The target is a methyltransferase domain-containing protein from Gammaproteobacteria.

Target sequence: MPASKANEIRTRGITILQKSHPDIRRLRREAHIPSIHGNKVWNSSFVVMDYLKRHRPPEGSRHMDIGCGWGVLAVYSAKRLGLDVTAVDADPDVFPYLDLHAERNGVTITTRRARFERLTRKQMQGVHTITGADVCFWDELTPVLFKLIRRALSAGVQQIIIADPGRAPFYALAEQCIERFDARLEERRTSKPRPASADLLIIEPPR

Starting minibinder: MRLRIVRVIRFNDRLFVIVRSRRSRYVLSVRRGDDGDGWKIRILAMRRGGRYFFRFDPRDRRFFRRVARALRRYLRR

Here is the predicted structure of the unmutated complex.
């Protein structure tokens, strides 16, 4: 049970501000942003957090969170896992929300505006872990993310985790990665702040 | 034990099928067989109890026949 107010979730040692929080409302008014950032449900991110806690990257290693949104997973990775986090999103209007969460949780996170197609092999060199929660939501993203994953593996990334509630393009991506990269697909569950689940596409090359 | 088709999701030439049986959950990829004689079924994910399994014996024909039967019933609805 999170020790939260109606406008905050406190879980896993981080604080997440909800749509109703005054600071979130202020950002929405100032940016005149559509409601796509309100009422966020972070179940996939929570499942990834739990997975990473049990399959921990080396402390201080580089972590890239793609499709970072408001930065909930990125903040957890920096604060609780001690990772050097770069948060990537194509929509620059998410970054004020990410910055607010980073400030509220006392962490520094590097942000980068980029579409998935534009993340290069070179930009991923030296990255140990890539995560993406709820990023494969359109059919066109299946080949885009497959190619990104291929580039990431060729750049030496050691751990890739893509989480999804079970959409068709995600399962198509998972099948291709299982065939090509010996990936795994696991349904994982979490109990906090509420019971939830997500499917994790996991690629952890053997050494 | 009885297999239960929980969800069928169509994507191009594939069906992605979620199956439950007692304490097991499977994610399957289903397509038309090479000869057109039925279904080619691949297990993408399998969880039994609290354990994750990544590979399944491809010779377990009873499981795949039960899935095919259940899927045909489901698709006729």

All structures and binding effects here are model predictions, and experiments could show something different.

The first design swaps the binder's arginine 10 to isoleucine and phenylalanine 16 to leucine. Computed binding goes down sharply, and the model cannot place the binder with confidence. Both positions lie on strands: Arg10 only grazes the target's Ala168, while Phe16 rests against Tyr171 and Ala172 on a target helix. Losing that broad ring is a plausible cause, though the two swaps cannot be separated. The starting sequence remains the working design.

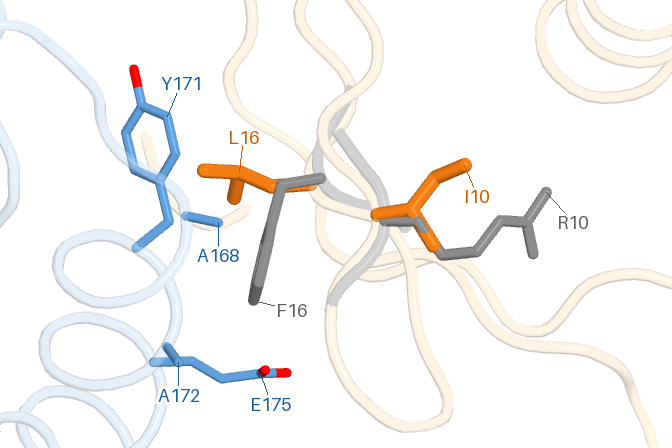
Phenylalanine 16 to leucine and arginine 10 to isoleucine, laid onto the earlier pose, with old side chains in gray, new ones in orange and the target's Ala168, Tyr171, Ala172 and Glu175 in blue. Only one of the repeated predictions is pictured each time, with dashes for its possible hydrogen bonds; the text goes by what most predictions agree on, which may be fewer bonds.

Changing arginine 14 to alanine together with leucine 44 to phenylalanine gives a design that is far inferior by the score, with no reliable pose. Arg14, on the binder's second strand, forms a salt bridge with the target's Glu175, and Leu44, on the fourth, lies against Glu175 and Ile178. The pair removes a charge and adds bulk around the same glutamate, and it is unclear which matters more.

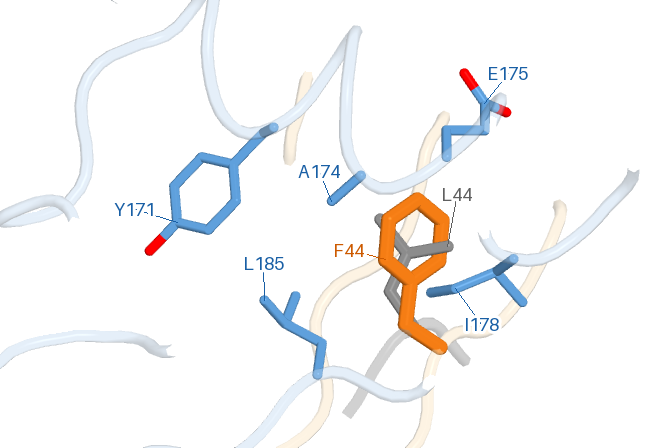
Leucine 44 to phenylalanine, with the target's Tyr171, Glu175, Ile178 and Leu185.

With phenylalanine 16 to histidine as the only swap, computed binding again goes down steeply and no convincing complex forms. Histidine keeps a flat ring, but a smaller and more polar one. The surface formed by the target's Tyr171 and Ala172 seems to need the larger nonpolar face that Phe16 offers.

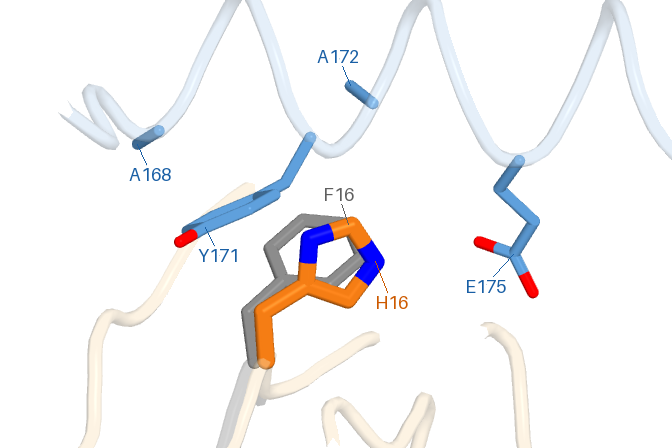
Phenylalanine 16 to histidine, laid onto the earlier pose beside the target's Tyr171, Ala172 and Glu175.

The next design takes phenylalanine 16 to tyrosine, and computed binding goes up. Tyr16 keeps the packing on the target's Tyr171 and Ala172, and also reaches Glu175, touching it and forming a hydrogen bond. The likely benefit is a hydroxyl added without changing the size of the ring. Elsewhere, the binder's Arg47 gains a salt bridge to the target's Glu187. Tyr16 enters the working design.

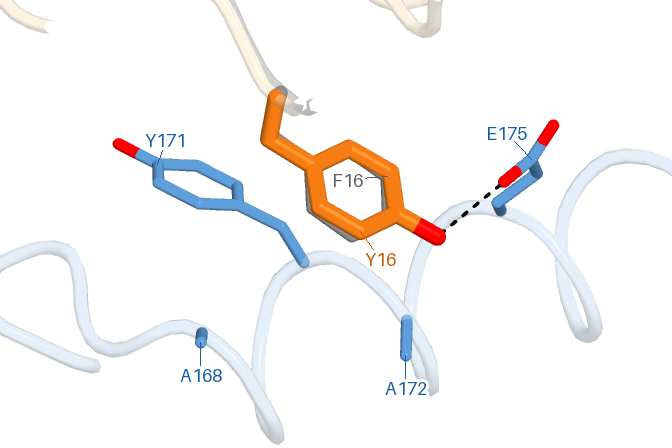
Phenylalanine 16 to tyrosine, with the target's Ala168, Tyr171, Ala172 and Glu175.

Swapping leucine 44 to isoleucine leaves computed binding about level. Both side chains touch the target's Glu175, but Ile44 meets Leu185 where Leu44 meets Ile178. One hydrophobic contact appears to stand in for the other, and the working design keeps its leucine.

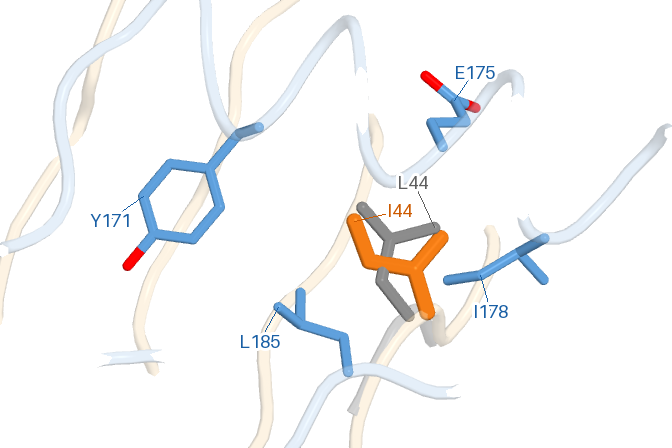
Leucine 44 to isoleucine, with the target's Glu175, Ile178 and Leu185.

A design combining tyrosine 16 to phenylalanine with tyrosine 52 to lysine is inferior by the score. Phe16 gives up the hydrogen bond to the target's Glu175. On the binder's fifth strand, Tyr52 lies along the target's Glu186 and Glu187 and hydrogen bonds to the Glu187 backbone. Lys52 trades that bond for a salt bridge with Glu186, but brings its positive charge close to the target's Arg184 and Arg188. The binder's Val27, Arg47 and Phe54 each lose a contact too. Undoing the tyrosine at 16 probably accounts for part of the decline, so the lysine's share is uncertain.

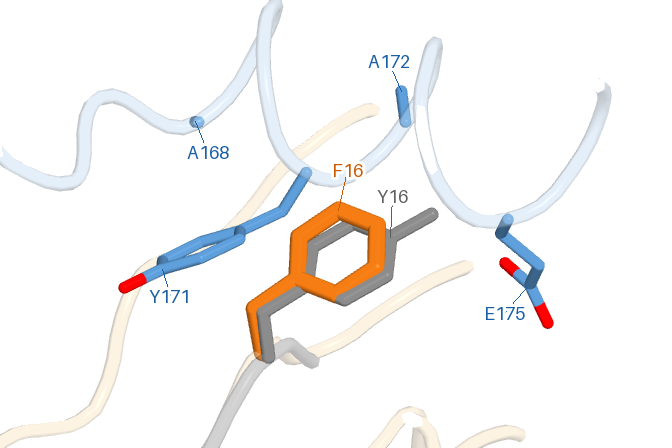
Tyrosine 16 to phenylalanine, with the target's Tyr171, Ala172 and Glu175.

Computed binding goes down heavily when serine 29 is changed to tyrosine, and the binder has no dependable pose. Ser29, on the third strand, hydrogen bonds to the target's Glu175. Tyrosine also has a hydroxyl, but carries it much farther from the backbone, and its ring probably cannot fit at a spot that a serine already reaches.

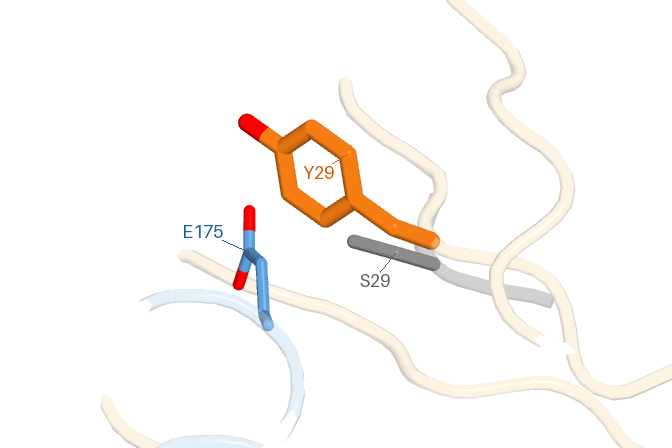
Serine 29 to tyrosine, beside the target's Glu175.

Tyrosine 16 to tryptophan, paired with arginine 25 to aspartate, is far inferior by the score and yields no trustworthy pose. Arg25, on the third strand, makes salt bridges with the target's Glu187 and Asp199, so an aspartate would be expected to turn attraction into repulsion. Tryptophan also enlarges the ring facing the target's Tyr171 and Ala172, and this design cannot divide the loss between the two.

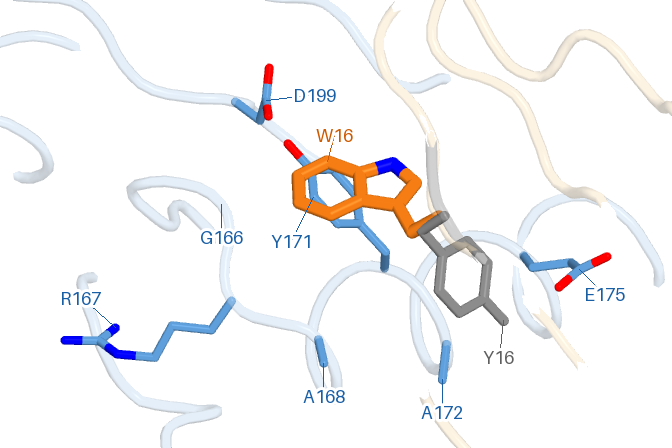
Tyrosine 16 to tryptophan, laid onto the earlier pose near the target's Ala168, Tyr171, Ala172 and Glu175.

When arginine 25 alone is swapped to tyrosine, computed binding goes down by a wide margin. Tyr25 still lies against the target's Glu187, but the salt bridges to Glu187 and Asp199 are gone and the binder shifts on the target. Packing is apparently not enough here, which suggests that the positive charge between these two acids helps hold the binder in position.

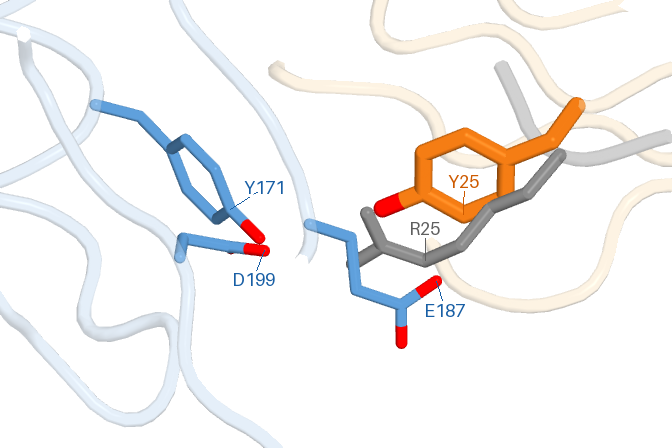
Arginine 25 to tyrosine, with the target's Tyr171, Glu187 and Asp199.

Swapping alanine 45 to glycine and tyrosine 52 to asparagine produces a design that is superior by the score. On the fourth strand, Gly45 keeps only a trace of alanine's contact with the target's Leu185. Asn52 no longer packs against the target's Glu187, but still touches Glu186 and preserves the hydrogen bond to the Glu187 backbone. The binder's Arg47 now leans on Glu187 without a salt bridge. Smaller side chains may let the binder settle better against this target strand, but the contacts do not explain the gain or show which swap provides it. Both join the working design.

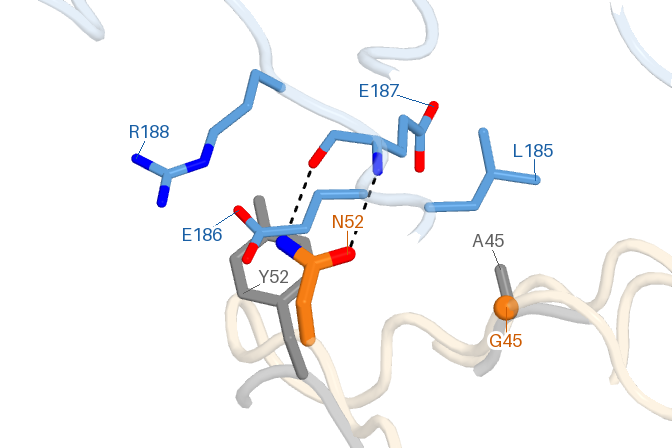
Tyrosine 52 to asparagine and alanine 45 to glycine, along the target's Leu185, Glu186, Glu187 and Arg188.

Tested by itself, tyrosine 16 to tryptophan makes computed binding go down. Trp16 still covers the target's Tyr171 and Ala172 and hydrogen bonds to Glu175, and it adds a contact with Ala168 while losing the packing on Glu175. The hydrogen bond is therefore not sufficient. The larger double ring probably fits this helix less well than tyrosine does, and Tyr16 stays.

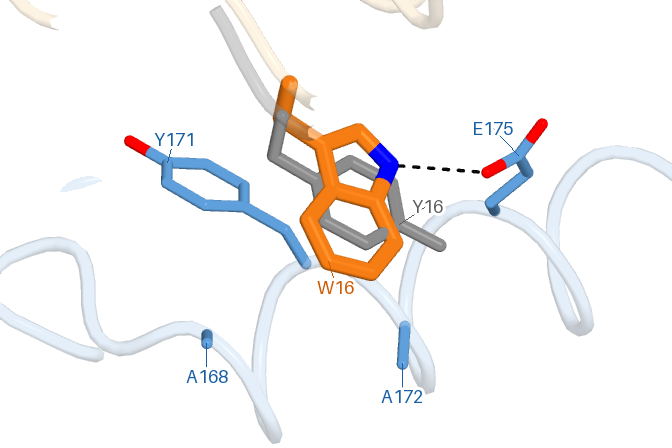
Tyrosine 16 to tryptophan, with the target's Ala168, Tyr171, Ala172 and Glu175.

Arginine 14 to valine makes little difference to computed binding. Val14 loses the salt bridge to the target's Glu175 and hardly reaches it, and the binder's Arg42 stops packing against the target's Glu179. However, the binder's Arg31 now pairs with Glu175, which may compensate. The bridge from position 14 looks replaceable, so its loss alone is an unlikely explanation for the earlier drop with Ala14 and Phe44. The working design retains Arg14.

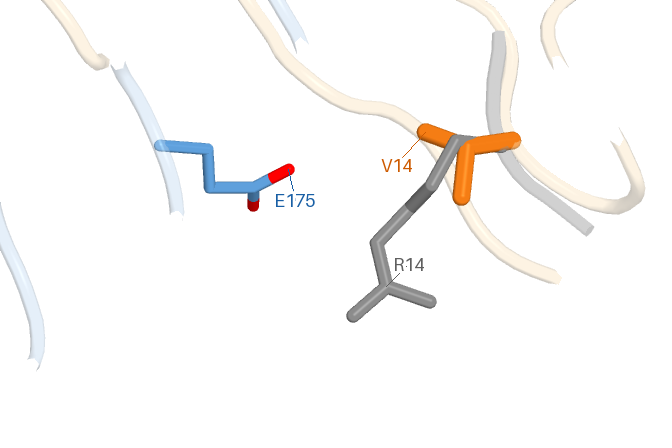
Arginine 14 to valine, beside the target's Glu175.

The design with valine 27 to glutamate and leucine 44 to methionine is much inferior by the score, and its placement on the target is uncertain. Val27, on the third strand, sits against the target's Tyr171 and Leu185, where a glutamate would put a negative charge on a largely nonpolar patch. That seems more disruptive than a methionine facing the target's Glu175 and Ile178, although neither swap is tested alone.

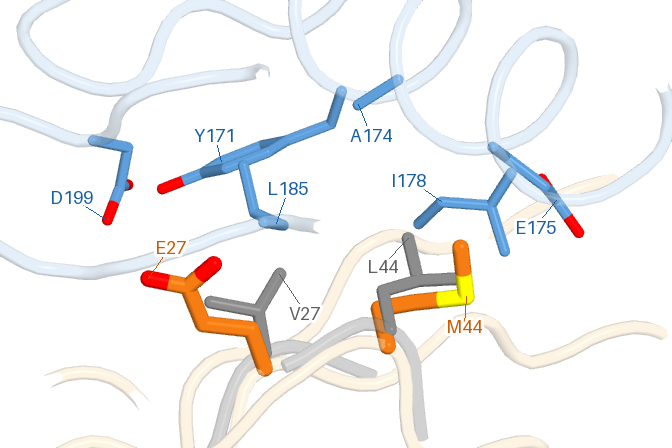
Leucine 44 to methionine and valine 27 to glutamate, laid onto the earlier pose near the target's Tyr171, Glu175, Ile178 and Leu185.

Computed binding holds roughly steady with serine 21 to glycine and phenylalanine 54 to proline. Position 21, on the second strand, has no consistent contact with the target in either form. In a binder loop, Pro54 keeps the contact with the target's Arg184 but loses the one with Glu186, and the binder's Arg47 drops a hydrogen bond to the target's Glu187 backbone. An aromatic ring seems dispensable at 54, but the working design is unchanged.

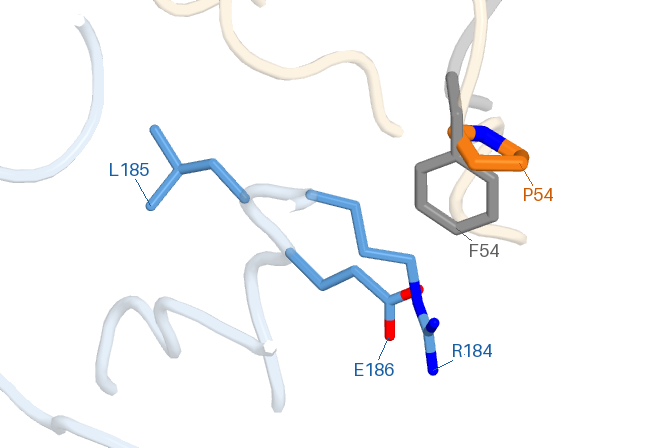
Phenylalanine 54 to proline, with the target's Arg184, Leu185 and Glu186.

Replacing arginine 14 with lysine gives a design about equal by the score. Lys14 lies against the target's Glu175 and forms a salt bridge with it, just as arginine does. Together with the valine result, this suggests a tolerant position, and Arg14 is kept.

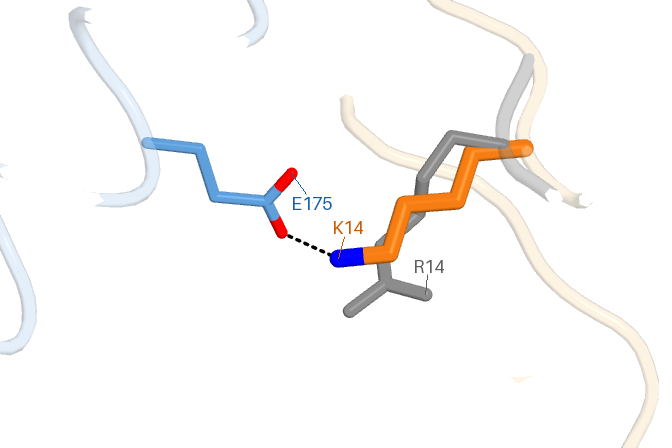
Arginine 14 to lysine, beside the target's Glu175.

With isoleucine 9 to leucine and phenylalanine 54 to proline, computed binding goes up. Leu9, on the first strand, touches the same target residues as isoleucine, Ala168 and Tyr171, and Pro54 again touches only Arg184. The binder's Phe11 gains a contact with the target's Thr142. The binder's Arg47 regains its salt bridge to Glu187 while losing its hydrogen bond to that residue's backbone, and Arg42 loses its packing on the target's Glu179. Since Pro54 brings no gain alongside Gly21, leucine's different branching may be what improves the fit, but no design isolates it. Both swaps are carried into the working design.

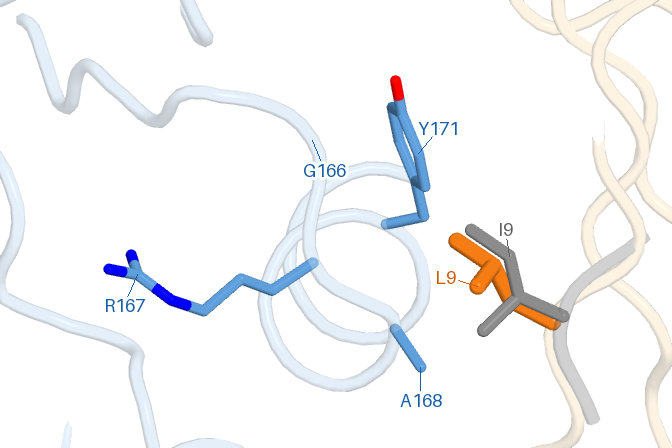
Isoleucine 9 to leucine, with the target's Gly166, Arg167, Ala168 and Tyr171.

Leucine 44 to phenylalanine, this time with asparagine 52 to phenylalanine, sends computed binding far down. Phe44 adds the target's Leu185 to its contacts with Glu175 and Ile178. Phe52 lies on the target's Leu185 and Glu186 but makes no hydrogen bond to the Glu187 backbone. The binder's Arg42 and Arg55 lose their salt bridges to the target's Glu175 and Asp182, respectively. The added bulk seems to cost polar contacts. Both designs containing Phe44 fare badly, though each carries a second swap that could be responsible.

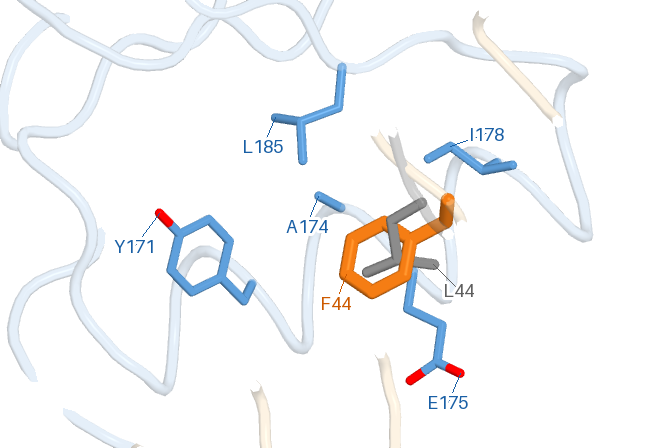
Leucine 44 to phenylalanine, with the target's Glu175, Ile178 and Leu185.

The best design overall is thus the working design with Leu9, Tyr16, Gly45, Asn52 and Pro54. Its computed binding is far above that of the starting sequence, and its interface is predicted with confidence.

Final sequence: MRLRIVRVLRFNDRLYVIVRSRRSRYVLSVRRGDDGDGWKIRILGMRRGGRNFPRFDPRDRRFFRRVARALRRYLRR

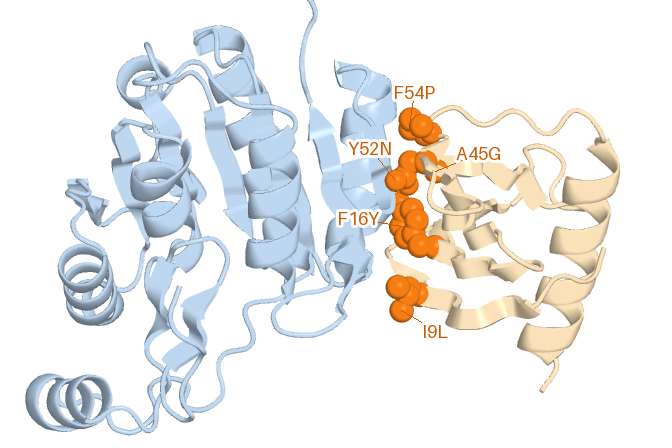
The whole final complex, with the target in pale blue, the binder in pale orange and the side chains that differ from the start as orange spheres.

For this target, the predictions favor a binder that covers the helix face around Ala168, Tyr171 and Ala172 with well-fitted nonpolar side chains. The binder's Leu9, Phe11, Ile18 and Val27 do this alongside Tyr16, with Val27 also reaching the target's Leu185. At position 16, tyrosine is preferred for its ring and its hydrogen bond to the target's Glu175, while phenylalanine and tryptophan do less well and histidine far less. Near the same glutamate, the predictions favor a small hydrogen-bonding serine at binder position 29 and leucine or isoleucine at 44. Binder position 14 accepts arginine, lysine or valine.

Along the target's strands, the predictions favor arginine at binder position 25, paired with Glu187 and Asp199, and a residue at 52 that hydrogen bonds to the Glu187 backbone, as asparagine does in the company of Gly45. The clearest things to avoid are losing the positive charge at 25 and placing a large ring at 29. On the weaker evidence of paired swaps, the predictions also disfavor an acid at 27, phenylalanine at 44, and lysine or phenylalanine at 52.